This site on a DNA-binding protein from Enterobacterales posed a mixed chemical problem. A binder had to cover greasy side chains on helices (L11, M15, F55) and loops (V5, L42), meet the polar backbone of a strand at G6, and accommodate charges of both signs, including K3, R8, D54, K59 and D63. Nothing was measured in a lab, so the structures and outcomes below are all computed predictions.

The target sequence was: MSKSVGIRTELLAQMAGVSEAELVHALKTTGEILGIKIPSPLPQKYNARTRNFDFLEGKAFADKVAAVQAATTRKK

The starting antibody Fv was: VH: EVQLVESGGGLVQPGGSLRLSCAASGFTDTDYYDSWVRQAPGKGLEWVASIIPRYGLTDYADSVKGRFTISADTSKNTAYLQMNSLRAEDTAVYYCARLVLTENPEELWGQGTLVTVSS VL: DIQMTQSPSSLSASVGDRVTITCRASQDIDDYLAWYQQKPGKAPKLLIYSASSLQSGVPSRFSGSGSGTDFTLTISSLQPEDFATYYCQQLYDMPTTFGQGTKVEIK

H: and L: mark the binder's heavy and light chains, and unprefixed residues belong to the target. Numbering runs sequentially along each chain. Each candidate was built on and compared with the incumbent, the best design up to that point.

## Candidate 1

With H:Y55H and H:L99R, the ranking stayed about level. In CDR-H2, histidine kept the tyrosine's packing on M15 and F55, adding L11 and a backbone hydrogen bond to Q14. In CDR-H3, leucine had rested against K3, whereas arginine only grazed S4. K3 lost its bonds to H:E107 and L:Y36 but paired with L:D30, so the trades may have cancelled.

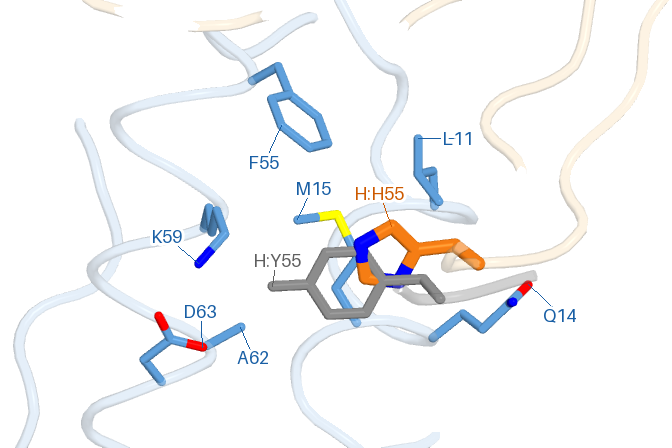
H:Y55H near L11, Q14, M15 and F55, with the old side chain gray, the new one orange and target residues blue. Only one of the repeated predictions is pictured each time, with dashes for its possible hydrogen bonds; the discussion ignores those that don't recur across predictions.

## Candidate 2

H:L99Q with L:Y32E ranked far worse. No reliable pose emerged, so the new contacts were unknown. H:L99 had touched K3, while L:Y32 in CDR-L1 had packed on S4, V5, L42 and D54 and hydrogen-bonded to D54. Glutamate would remove that ring and put a negative charge beside an aspartate. This made it the likelier culprit, although the changes were not separated.

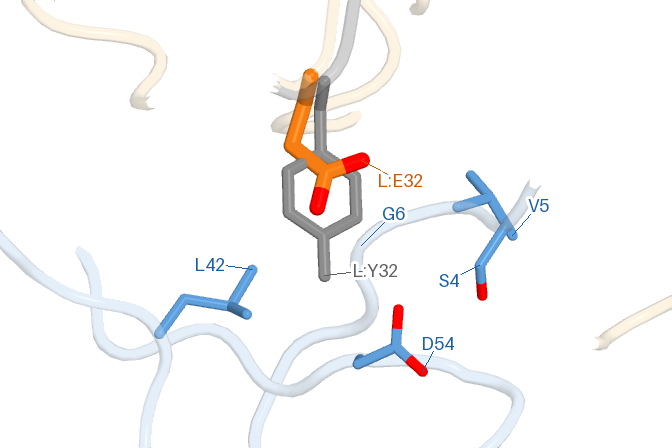
L:Y32E laid onto the earlier design's pose, near S4, V5, L42 and D54.

## Candidate 3

Predicted affinity hardly moved with H:I52L and H:L99F. Leucine in CDR-H2 covered F55 as its isomer had. Phenylalanine at H:99 lay against M1 instead of K3, and L:L91 also lost touch with K3. Position H:99 had now accepted both a charged and an aromatic residue, suggesting a loose fit there.

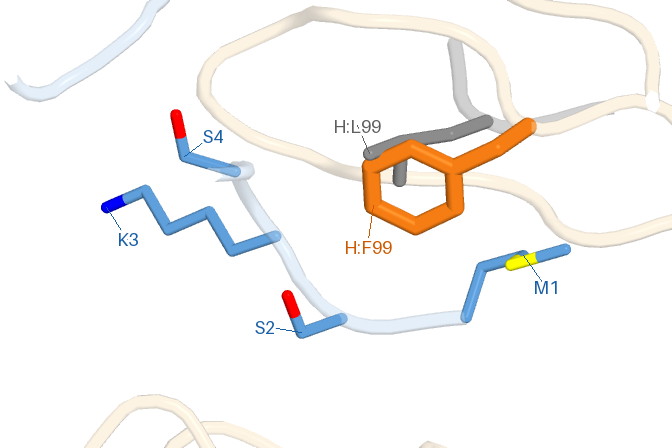
H:L99F beside M1, S2, K3 and S4.

## Candidate 4

Computed binding went up with H:Y33L and H:N104K, and this pair became the incumbent. The CDR-H1 tyrosine had packed on V5, but leucine made no consistent contact in this model. Neither did asparagine or lysine at H:104 in CDR-H3. K3 even lost its contacts with H:L99, H:E107 and L:Y36. The contacts did not explain the gain, and neither change could be credited alone.

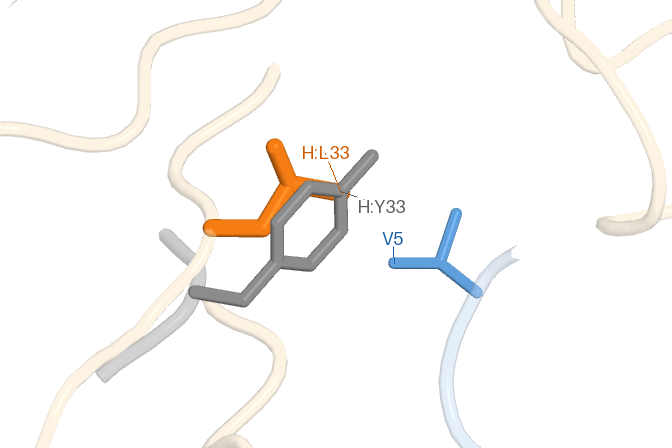
H:Y33L and the target's V5.

## Candidate 5

H:K104S plus L:D30L ranked much like the incumbent. Serine brushed K3, where lysine had had no regular partner. In CDR-L1, L:D30 had touched P43 and, in this incumbent, formed a salt bridge with K3. Leucine gave up the bridge and packed on L42 and P43, while L:Y92 lost a hydrogen bond to the P43 backbone. Nonpolar contact may have made up for the polar losses.

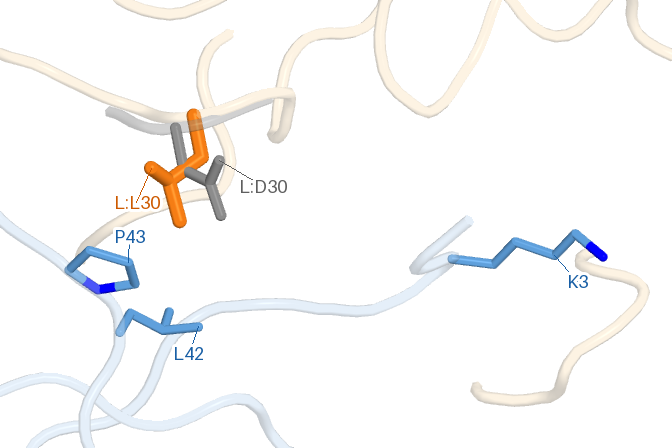
L:D30L near K3, L42 and P43.

## Candidate 6

Combining H:Y55F and L:Y92Q left predicted affinity essentially unchanged. Phenylalanine still covered M15 and F55 and added a backbone hydrogen bond to Q14, so the hydroxyl appeared dispensable here. In CDR-L3, glutamine lost the tyrosine's packing on N52 but kept the L42 contact and the hydrogen bonds to P43 and N52. Next door, L:D93 gained a salt bridge with K45.

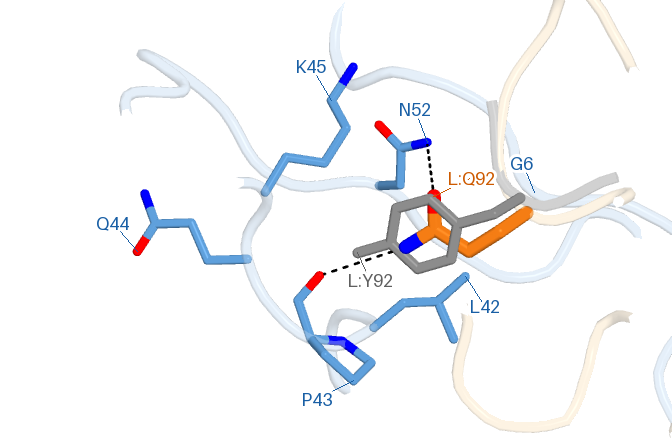
L:Y92Q among L42, P43, K45 and N52.

## Candidate 7

H:T102S on its own ranked neither higher nor lower. This CDR-H3 threonine had only skimmed L56, and serine skimmed S2 and L56. The missing methyl group probably had little to bury.

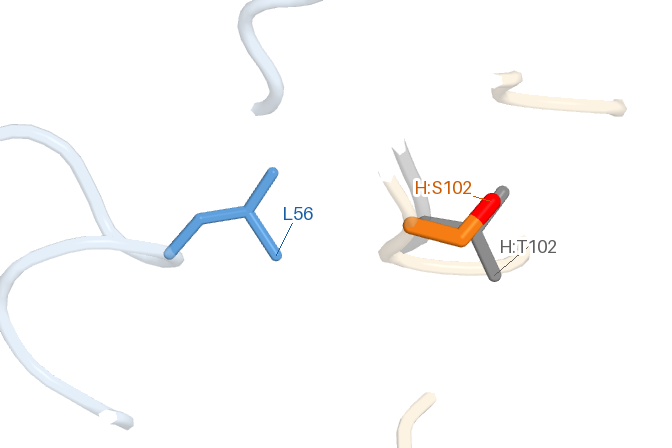
H:T102S next to L56.

## Candidate 8

Computed binding held steady with H:D31M and H:L101I. Methionine in CDR-H1 kept the aspartate's packing on F55 and K59 but could not form its salt bridge with K59. In CDR-H3, isoleucine extended the leucine's contact with F55 to S4 and L56. H:R54 also no longer sat close to the like-charged K59. Either the salt bridge was worth little or these gains offset it.

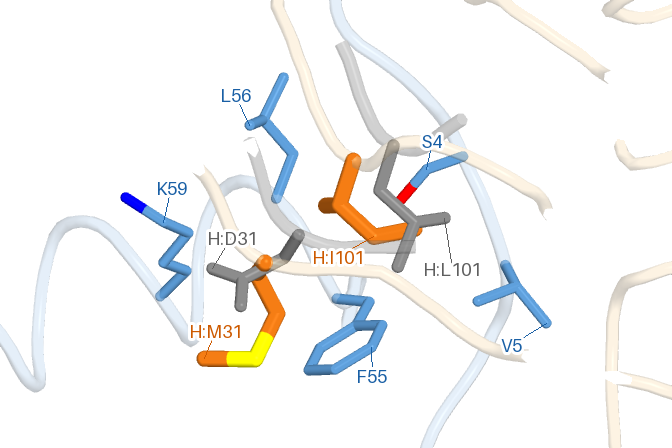
H:L101I and H:D31M near S4, F55, L56 and K59.

## Candidate 9

The ranking was about the same after H:T58I. Neither side chain at this CDR-H2 position engaged the target. Elsewhere, L:Q27 picked up N47, while a few contacts lapsed, including the hydrogen bond from L:Y92 to the P43 backbone.

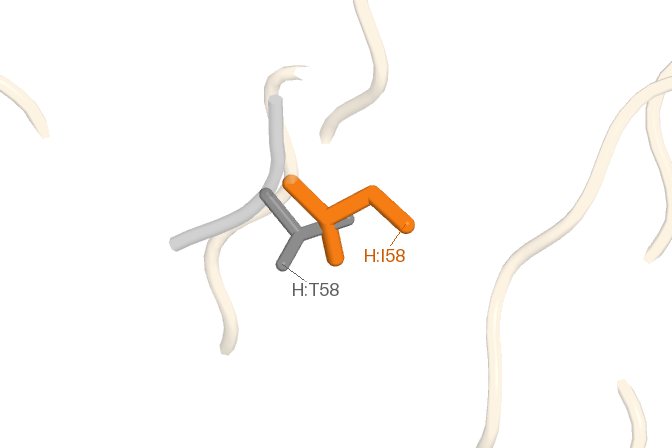
H:T58I, with no target residue close enough to draw.

## Candidate 10

Predicted affinity increased greatly with L:P95K, which was carried forward as the new incumbent. Neither proline nor lysine at this CDR-L3 position made a lasting target contact. The differences lay elsewhere: H:Y55 gained a hydrogen bond to D63, the H:G56 backbone gained one to Q14, and L:Q27 packed on N47, while H:D31 left F55.

Proline restricts the backbone and lacks an amide hydrogen, so replacing it may have let CDR-L3 settle better along the target's strand. That was only an inference, and this single substitution could not distinguish losing proline from gaining lysine.

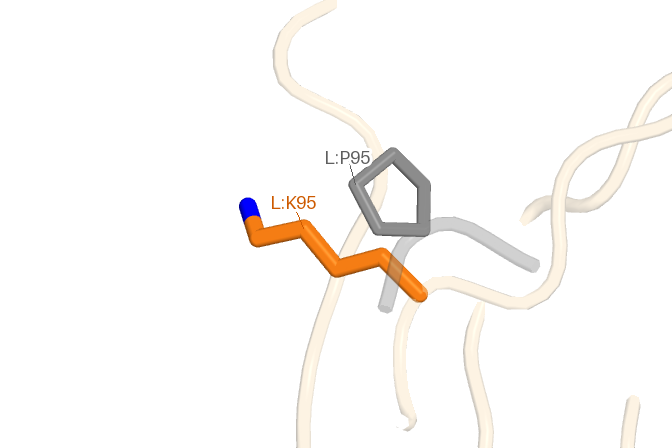
L:P95K, with no target residue within drawing range.

## Candidate 11

H:L101V together with L:Y92H ranked lower. Valine kept the leucine's contacts with S4 and F55 and added L56, though a shorter side chain may have filled the space less well. Histidine retained packing on L42 and N52 and the backbone bond to N52, but lost the hydrogen bond to P43 that both tyrosine and glutamine had made. That bond had also vanished in candidates 5 and 9 without a penalty, so it was an incomplete explanation, and either change could have been responsible.

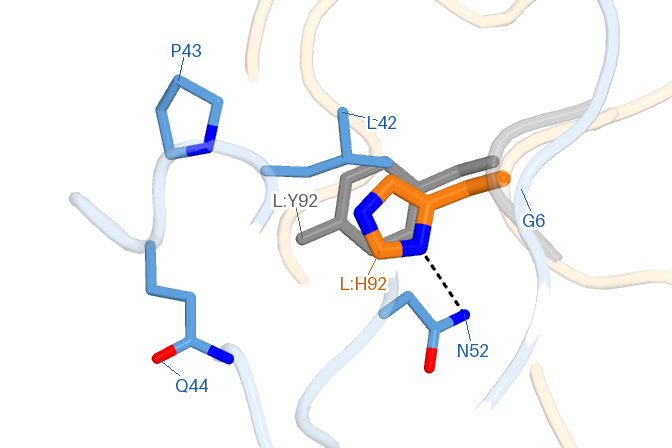
L:Y92H near L42, P43 and N52.

## Candidate 12

H:G56D made no real difference to computed binding. Glycine and aspartate in CDR-H2 both hydrogen-bonded to Q14 through their backbone, an interaction that needs no particular side chain. The carboxylate found no partner on the target.

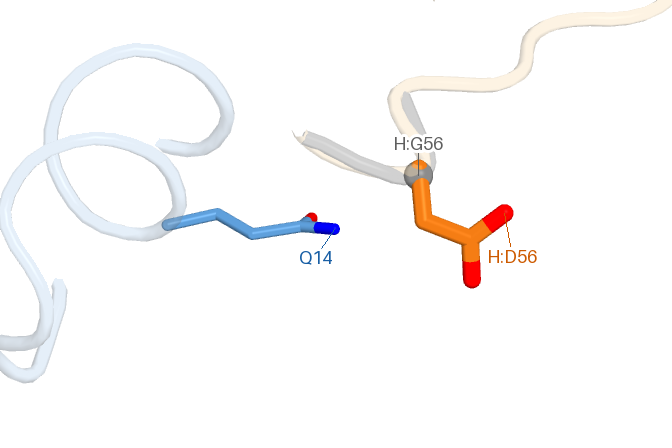
H:G56D beside Q14.

## Candidate 13

The pair H:T58I and L:S53T ranked on a par with the incumbent. Neither position, in CDR-H2 and CDR-L2 respectively, held a target contact before or after, so the added nonpolar bulk apparently had nothing to cover.

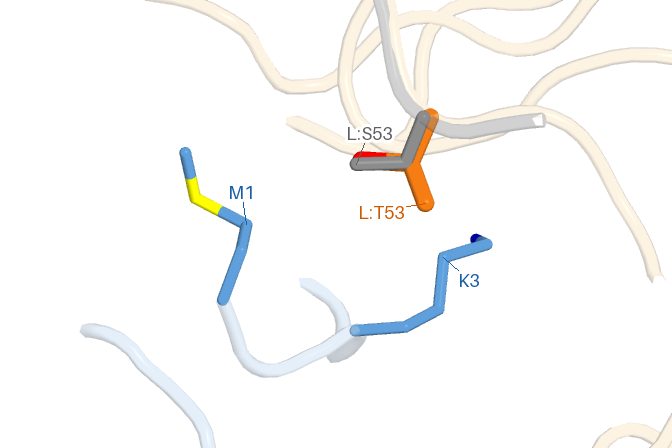
L:S53T with M1 and K3 nearby.

## Candidate 14

Applied to the newer incumbent, H:T102S left predicted affinity about where it was. Threonine had lightly touched K3 and L56, and serine did the same while also grazing S2. The position again behaved like a tolerant edge of the interface.

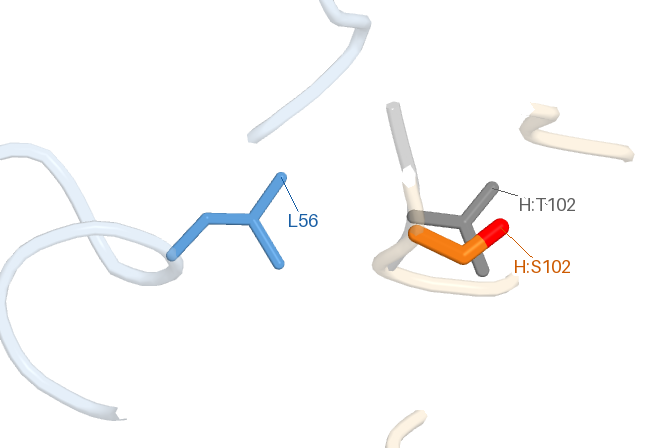
H:T102S in the newer incumbent, near L56.

## Candidate 15

L:S53T alone produced no clear shift in rank. Neither serine nor threonine settled against the target, consistent with candidate 13. The contact between L:Q27 and N47 disappeared, as it had in candidate 12, without evident cost.

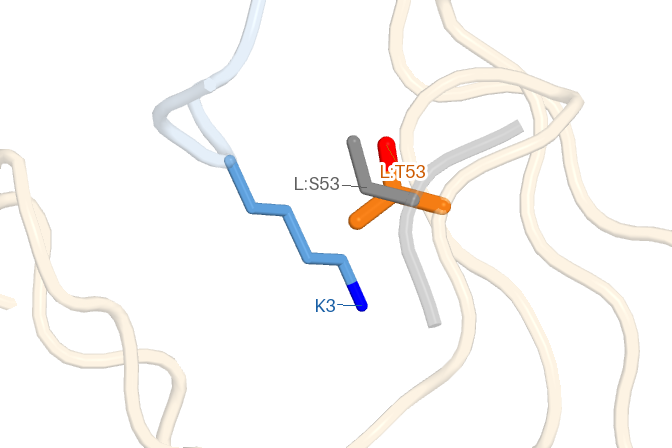
L:S53T near K3.

## The resulting design and what the site favored

The best design overall was candidate 10, which carried H:Y33L, H:N104K and L:P95K and ranked far better than the start. Its interface was predicted with confidence, and in this model H:L33 did pack on V5.

Its sequences were: VH: EVQLVESGGGLVQPGGSLRLSCAASGFTDTDYLDSWVRQAPGKGLEWVASIIPRYGLTDYADSVKGRFTISADTSKNTAYLQMNSLRAEDTAVYYCARLVLTEKPEELWGQGTLVTVSS VL: DIQMTQSPSSLSASVGDRVTITCRASQDIDDYLAWYQQKPGKAPKLLIYSASSLQSGVPSRFSGSGSGTDFTLTISSLQPEDFATYYCQQLYDMKTTFGQGTKVEIK

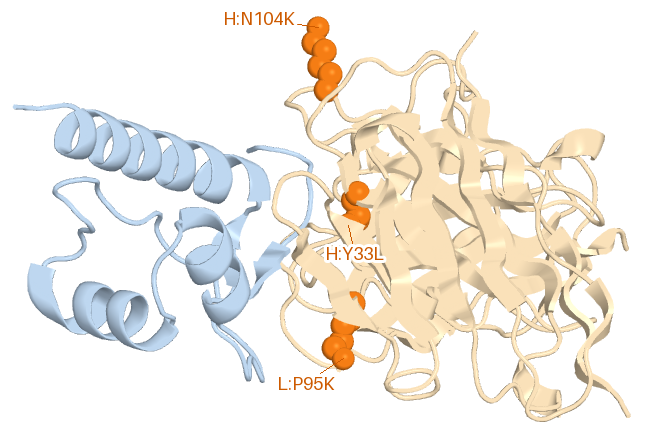
The whole final complex, with the target pale blue, the binder pale orange and side chains that differ from the start as orange spheres.

The predictions favored nonpolar cover for the target's helices: aliphatic residues at H:52 and H:101 against F55, leucine at H:57 against L11 and M15, and a ring at H:55 across M15 and F55. Polar partners bordered this patch, with H:R54 and H:Y55 meeting D63 and H:D31 meeting K59, although the last appeared replaceable.

On the light chain, the favored models had L:Y32 covering V5 and L42 while bonding to D54. L:L91 and L:M94 paired with the G6 backbone, L:D93 offered an acid to R8, and tyrosine or glutamine at L:92 reached L42 and the P43 backbone. Just behind these contacts, lysine was strongly preferred to proline at L:95.

The combinations to avoid, by these predictions, were L:Y32E with H:L99Q and, less severely, H:L101V with L:Y92H. Rearranging contacts around K3 was generally tolerated, and the changes tried at H:56, H:58, H:102 and L:53 offered no predicted benefit.